User: An arginine sits among glutamates and aromatic rings in this site on a cysteine-rich CPCC domain-containing protein from Bacillaceae.

The target is: MKTYMCPVCGYDGLEEEAYDNNFNPSYEICSCCRFEYGYSEDHNVDLGYIVIPNEMREAAFQLYRKQWIEEGAEVGHPEYYPKEFQEKGKVKQEMLIKQLKRLDLPLDNFTFLDYDS

The starting nanobody is: QLQLVESGGGLVQAGGSLRLSCTASGRTFDMGWFRQGPGKEREFVARIGWFSDRAYYADSVKGRFTISRDNAKNTLYLQMNSLKSEDTAVYYCAANSTPKNIESGKGTSWGKGTRVTVSS

The two are predicted to dock like this:
């Protein structure tokens, strides 16, 4: 079965692309980071908008990712995320690093302090 | 096919409380409650994700209703307090067996409903 990468956490097991080419969300909930495409952008991060503009979508992903990592990278659905990649309901550090590298972030690091630069 | 069985509906006086239950026959992700009152369209009441720490409510029920789930029993609950006559409706359990938000309606399974009547 073809799978897709979560643009928030780098998990590669999404059943659909997070967004299509027309900015329509899948409404999928990532089993790794719990981001709900079409909902979390407006409700689980605070960028000062009731409904975020499309150009702020990446900033919402970045802010949610930072919050999720700071809280210990809890696995959203442990029975659906590979058992070898998690421990005590959290993503193992080695796997977290691997997932984040998939995102090709400009700074290639785990801190989001440069997020504002 | 995911099956959902609601229970706990009944007749209750305004200001009273009632607890609804819904047992699912299989794996679920997002679960929630909708309701349909007389002459009204079905409306969202509350939903809760797998992790039970993310619950969302319609404005009309915030502070009065509490959604919860017991993943070990595969059971969803709705505690309804301070009931008003406008809460009279058939309450439907909803769940997805795929990782999608139930408010989307895509891939959502529905129970047959349990009737709640709030008398004044």
């Amino acid at each position: 079965m073809k799978t897709y990468m979560c643009p928030v956490c780098g998990y590669d097991g999404l059943e659909e692309e997070a967004y299509d080419n027309n900015f329509n969300p899948s409404y999928e909930i990532c089993s790794c980071c719990r981001f709900e495409y079409g909902y979390s952008e407006d409700h689980n991060v605070d960028l000062g908008y009731i409904v975020i503009p499309n150009e702020m979508r990446e900033a919402a992903f970045q802010l949610y990712r930072k919050q999720w990592i700071e809280e210990g990278a809890e696995v959203g659905h442990p029975e659906y995320y590979p058992k070898e990649f998690q421990e005590k309901g959290k993503v193992k550090q080695e796997m977290l690093i691997k997932q984040l590298k998939r995102l090709d972030l400009p700074l290639d690091n785990f801190t989001f302090l440069d997020y504002d630069s | 096919q995911l099956q959902l069985v609601e229970s706990g509906g009944g007749l209750v006086q305004a200001g009273g409380s009632l607890r609804l239950s819904c047992t699912a026959s299989g794996r679920t992700f997002d679960m929630g409650w909708f309701r349909q009152g007389p002459g009204k369209e079905r409306e969202f009441v509350a939903r809760i994700g797998w992790f039970s720490d993310r619950a969302y409510y319609a404005d009309s029920v915030k502070g009065r209703f509490t959604i919860s789930r017991d993943n070990a029993k595969n059971t969803l609950y709705l505690q309804m307090n301070s009931l008003k006559s406008e809460d009279t409706a058939v309450y439907y359990c909803a769940a997805n067996s795929t990782p999608k938000n139930i408010e989307s309606g895509k891939g959502t399974s529905w129970g047959k409903g349990t009737r709640v009547t709030v008398s004044s």

How should I read the comparisons?

Advisor: Both the structures and the effects on binding are computed, not measured. Each nanobody mutant is compared with the working design, the best so far. Numbering runs sequentially along each chain, not by antibody convention.

User: Do p.Asp53Leu and p.Asn101Ser together improve recognition of the target?

Advisor: No, predicted recognition worsens. Binder Asp53 starts with a salt bridge to target Arg34, while binder Asn101 hydrogen-bonds to target Glu36 and the backbone of target Tyr27. The mutant has no reliable pose, so neither mutation can be singled out.

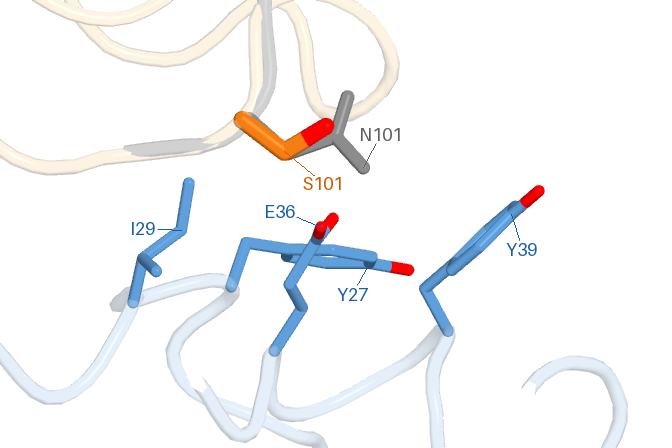
Position 101 in p.Asn101Ser, old side chain gray and new orange, with target Tyr27, Ile29, Glu36 and Tyr39 in blue. Each close-up shows one of several predicted models, with close polar atoms joined by dashes; only those that persist from model to model count as bonds in the text.

User: Would p.Arg47Tyr with p.Ser104Asn tighten or loosen the grip?

Advisor: Loosen it, by prediction. Tyrosine lacks the charge that pairs binder Arg47 with target Glu36, and asparagine enlarges a serine resting against target Tyr27. Either could matter, but the new contacts are uncertain.

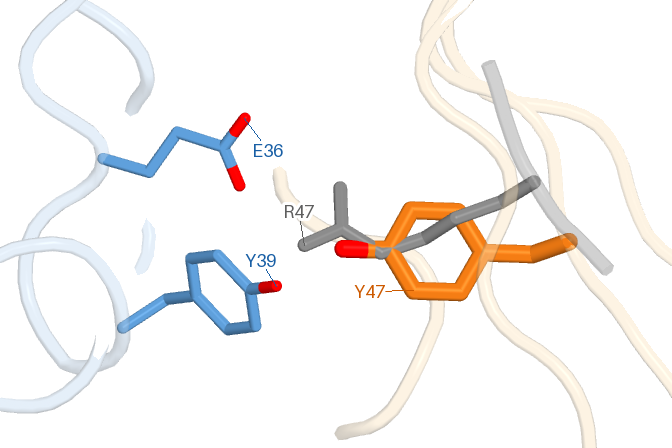
Mutation p.Arg47Tyr with target Glu36 and Tyr39.

User: Quick question: do p.Phe51Gln and p.Asn101Met make it bind better?

Advisor: Yes, predicted binding goes up, and this becomes the working design. Binder Gln51 stays against target Arg34 and Gly76, adding a hydrogen bond to the target's Val75 backbone. Binder Met101 keeps its backbone bond and trades the hydrogen bond to target Glu36 for broad packing that includes target Tyr27, Ile29 and Tyr39. Either mutation may contribute.

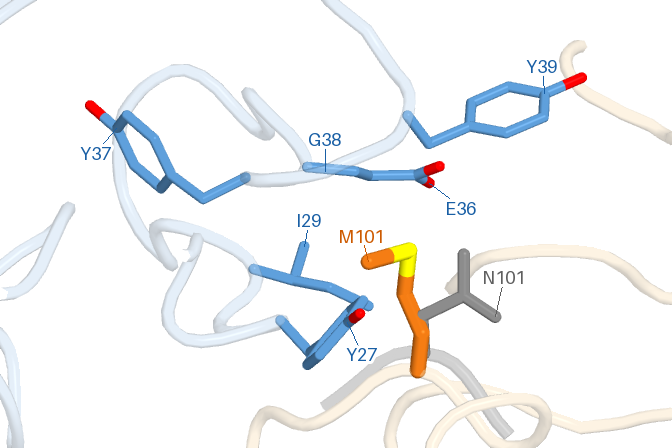
Mutation p.Asn101Met with target Tyr27, Ile29, Glu36 and Tyr39.

User: Does p.Lys100Phe confer improved recognition?

Advisor: No, modelled recognition worsens sharply. Binder Lys100 forms a salt bridge with target Glu16 and a hydrogen bond to the target's Ser26 backbone. A phenyl ring can do neither, which may explain the loss, though the mutant cannot be placed reliably.

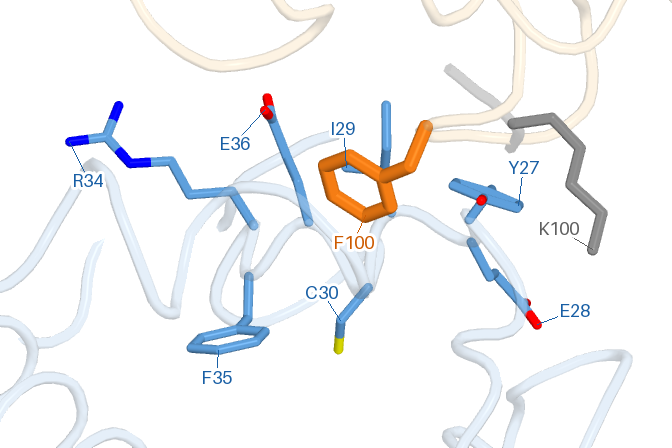
Mutation p.Lys100Phe laid onto the earlier pose, with target Tyr27, Glu28, Ile29 and Glu36.

User: Would p.Arg27Gln tighten or loosen the grip?

Advisor: Neither, the prediction suggests, so the working design stays. Binder Arg27 by now only grazes target Glu79 and Tyr80, and glutamine just brushes that tyrosine. There seems to be little to lose here.

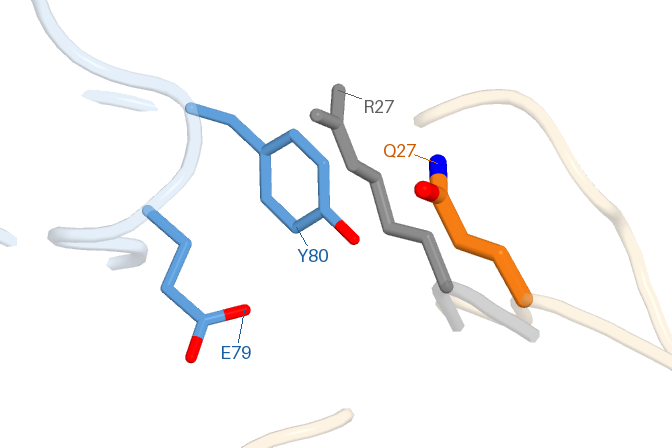
Mutation p.Arg27Gln with target Glu79 and Tyr80.

User: Do p.Arg27Ser and p.Pro99Leu make it bind better?

Advisor: Yes, computed binding goes up, and both carry forward. Binder Ser27 makes no lasting contact. Binder Leu99 keeps proline's backbone hydrogen bond with target Ile29, but its packing shifts from target Glu15 and Glu28 to target Ile29, Ser31, His77 and Tyr80. That less charged surface plausibly suits leucine, although its effect is not isolated.

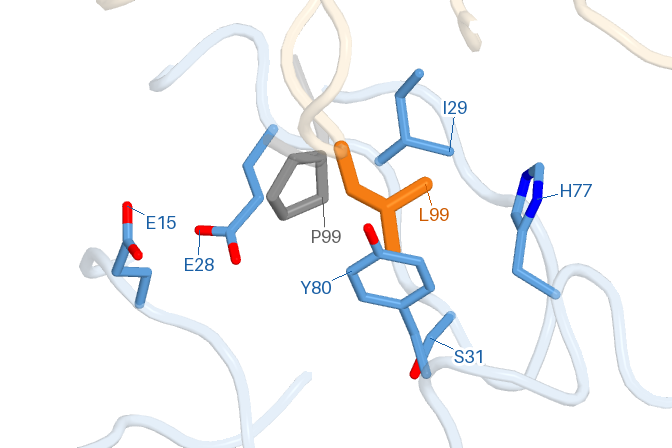
Mutation p.Pro99Leu with target Glu15, Glu28, Ile29, Ser31, His77 and Tyr80.

User: Do p.Phe29Thr and p.Arg54Asp improve recognition?

Advisor: No, predicted recognition is far worse. Binder Thr29 still meets target Tyr80 but loses phenylalanine's contact with target His77. Binder Asp54 gains a salt bridge to target Arg34, yet gives up arginine's hydrogen bonds to that residue's backbone and to target Tyr64. It also puts negative charge near target Glu36, formerly a salt-bridge partner.

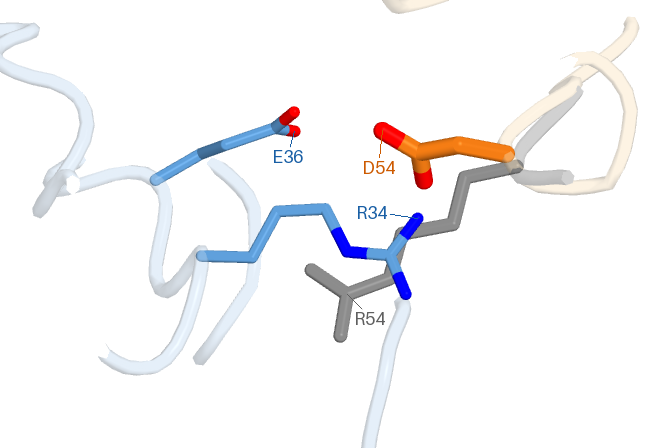
Mutation p.Arg54Asp with target Arg34 and Glu36, the old binder laid onto the new pose.

User: Would p.Phe29His with p.Arg47Ser tighten or loosen the grip?

Advisor: Loosen it greatly, as modelled. Binder His29 keeps target His77 but loses target Tyr80. Binder Ser47 gives up arginine's salt bridge to target Glu36 and its packing against target Tyr39. The costs cannot be separated here.

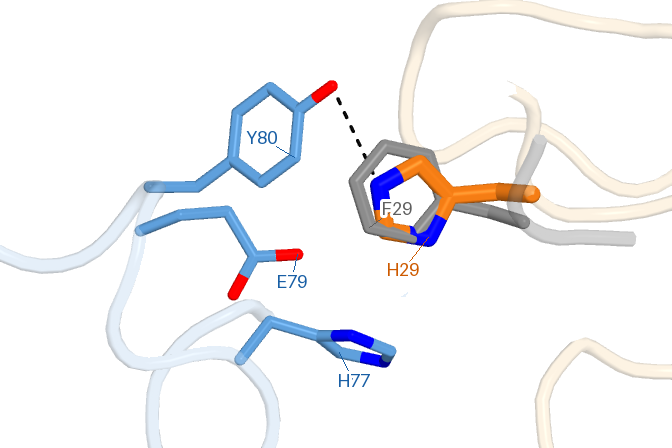
Mutation p.Phe29His with target His77, Glu79 and Tyr80.

User: Does p.Arg54Gln alone make it bind better?

Advisor: No, it is predicted to bind far worse. Glutamine hydrogen-bonds to target Arg34 but loses the packing against target Arg34, Asn44 and Tyr64, the bond to that tyrosine and the salt bridge to target Glu36. Arginine's reach apparently outweighs the cost of lying near another positive charge.

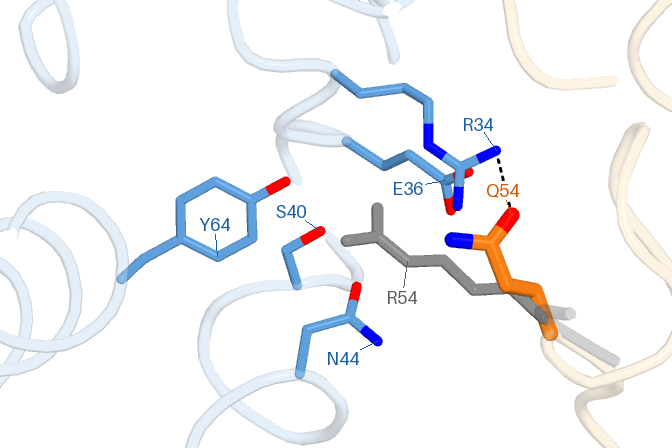
Mutation p.Arg54Gln with target Arg34, Glu36, Asn44 and Tyr64.

User: Does p.Met101Asn confer improved recognition?

Advisor: No, computed recognition falls steeply. Restoring asparagine preserves the backbone bond with target Tyr27 but removes methionine's packing against target Tyr27, Ile29, Glu36, Tyr37 and Tyr39. This tyrosine-rich patch seems to prefer a nonpolar partner.

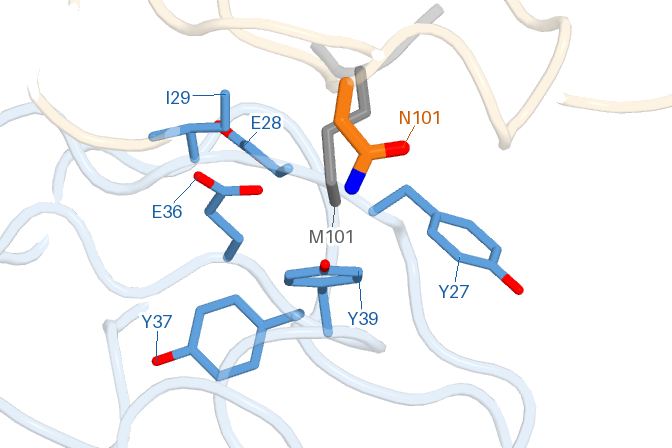
Mutation p.Met101Asn with target Tyr27, Ile29, Glu36, Tyr37 and Tyr39.

User: Would p.Asp53Gly with p.Lys106Arg tighten or loosen the grip?

Advisor: The expected grip is much looser. Binder Arg106 retains lysine's packing and salt bridge with target Glu16, whereas binder Gly53 loses the bridge to target Arg34. The contacts point toward the glycine, but the pairing leaves that unproven.

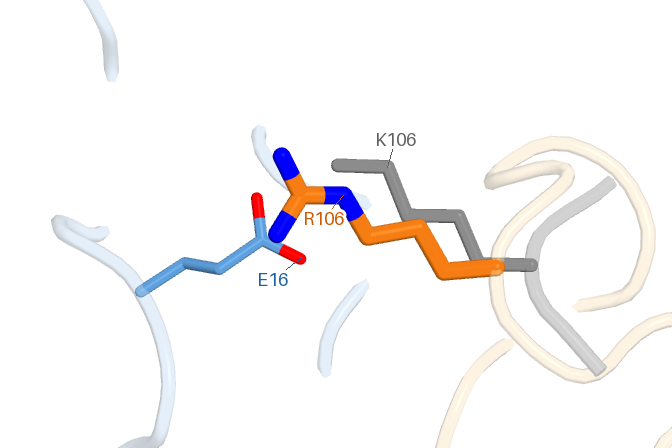
Mutation p.Lys106Arg with target Glu16.

User: Quick question: do p.Gln51Gly and p.Asp53Gly make it bind better?

Advisor: No, predicted binding is far worse. Both mutations strip away side chains that engage target Arg34, and glycines may also make the loop floppier. No dependable pose emerges to confirm either explanation.

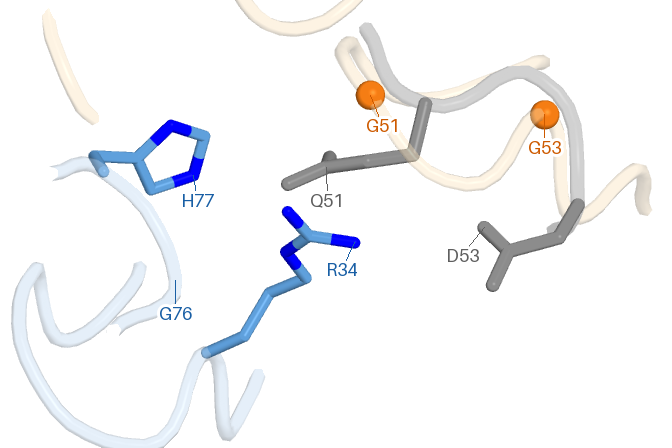
Mutations p.Gln51Gly and p.Asp53Gly with target Arg34, Gly76 and His77.

User: Does p.Arg47Gln improve recognition?

Advisor: No, modelled recognition worsens greatly. Binder Arg47 pairs with target Glu36 and leans on target Tyr39, while glutamine holds no stable contact. Polarity without arginine's length and charge appears insufficient.

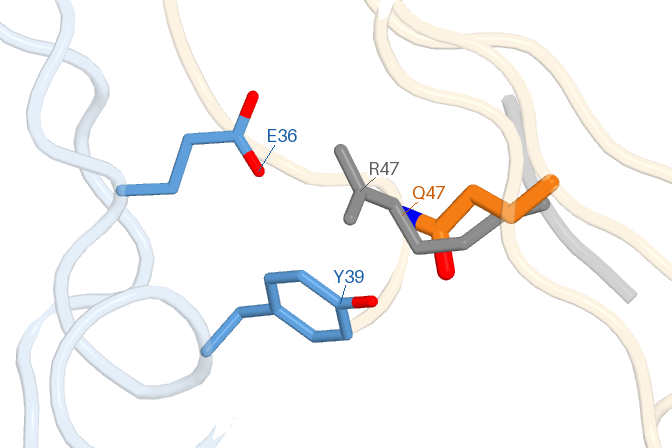
Mutation p.Arg47Gln with target Glu36 and Tyr39.

User: Would p.Arg47Gly tighten or loosen the grip?

Advisor: Loosen it severely, by prediction. The mutant's placement is uncertain, but glycine has no side chain to offer target Glu36 or Tyr39, which fits the other replacements at this position.

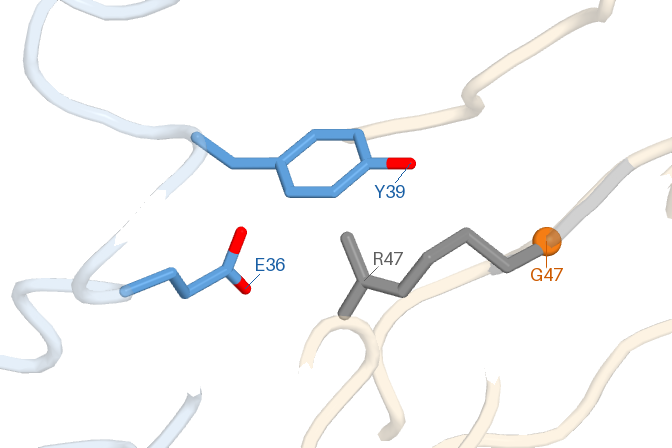
Mutation p.Arg47Gly laid onto the earlier pose, with target Glu36 and Tyr39.

User: Does p.Met101Val make it bind better?

Advisor: Yes, predicted binding rises, and valine enters the working design. It keeps the backbone bond and packs against target Tyr27, Ile29 and Tyr39, though no longer target Glu36 or Tyr37. Binder Ser104 also regains contact with target Tyr27. A compact nonpolar side chain may simply fit more neatly.

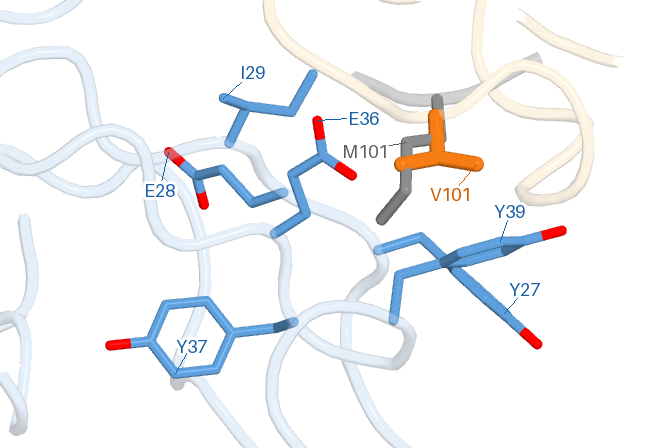
Mutation p.Met101Val with target Tyr27, Ile29, Glu36, Tyr37 and Tyr39.

User: Do p.Arg54His and p.Glu103Met improve recognition?

Advisor: No, computed recognition is much worse. Binder His54 still engages target Arg34 but, unlike arginine, misses target Asn44 and Tyr64. Binder Met103 lies against target Tyr39 without glutamate's hydrogen bond. Both losses could contribute.

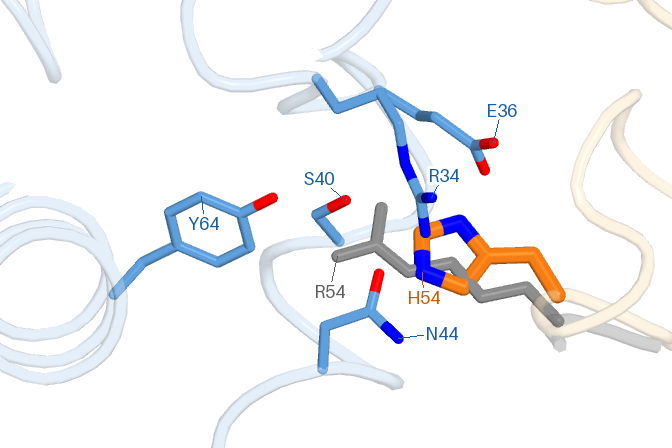
Mutation p.Arg54His with target Arg34, Glu36, Asn44 and Tyr64.

User: With binder Val101 in place, would p.Gln51Gly and p.Asp53Gly tighten or loosen the grip?

Advisor: Loosen it greatly again, as modelled. Binder Gly51 only skims target Arg34 and loses the hydrogen bond to the target's Gly76 backbone, while binder Gly53 forfeits the salt bridge. Binder Arg54 also lets go of target Arg34, suggesting that these loop residues work together.

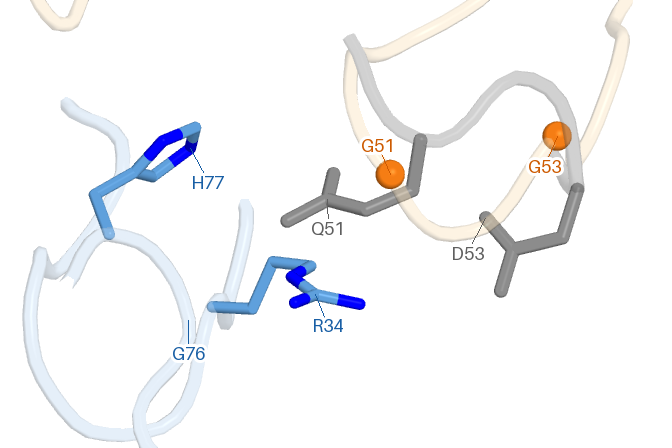
Mutations p.Gln51Gly and p.Asp53Gly with target Arg34, Gly76 and His77.

User: Which design comes out best overall?

Advisor: The one carrying p.Arg27Ser, p.Phe51Gln, p.Pro99Leu and p.Asn101Val. It is predicted to bind far better than the start, with a confidently modelled interface.

Its sequence is: QLQLVESGGGLVQAGGSLRLSCTASGSTFDMGWFRQGPGKEREFVARIGWQSDRAYYADSVKGRFTISRDNAKNTLYLQMNSLKSEDTAVYYCAANSTLKVIESGKGTSWGKGTRVTVSS

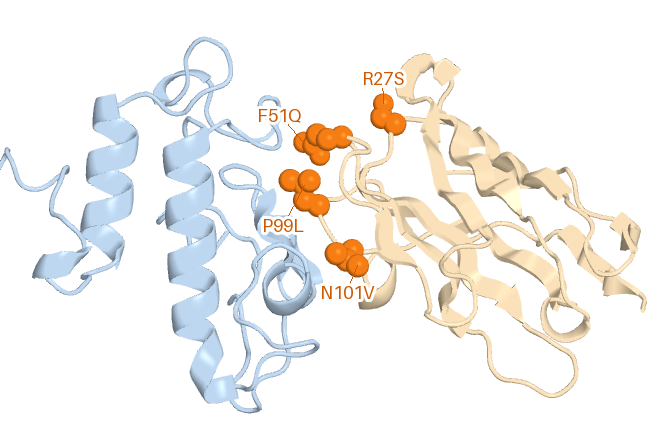
The whole final complex, target pale blue and binder pale orange, with side chains that differ from the start as orange spheres.

User: What does this target want from a binder?

Advisor: The predictions favor nonpolar packing beside a network of charges. Binder Leu99 and Val101 pair their backbones with the target strand at Ile29 and Tyr27, while their side chains cover that isoleucine and nearby aromatic rings. At binder position 101, valine is favored over methionine, and methionine over asparagine.

They also favor binder Arg47 for target Glu36, binder Lys100 for target Glu15 and Glu16, and binder Arg54 reaching across target Arg34 to target Tyr64. Binder Gln51 and Asp53 around target Arg34, and binder Phe29 against target His77 and Tyr80, look useful too, though that evidence comes only from paired mutations. Binder position 27 seems tolerant.

The predictions argue against shortening or neutralizing binder Arg47 and Arg54, replacing binder Lys100 with phenylalanine, or putting glycines in the loop facing target Arg34. A nearby like charge is not enough reason to remove a well-connected side chain.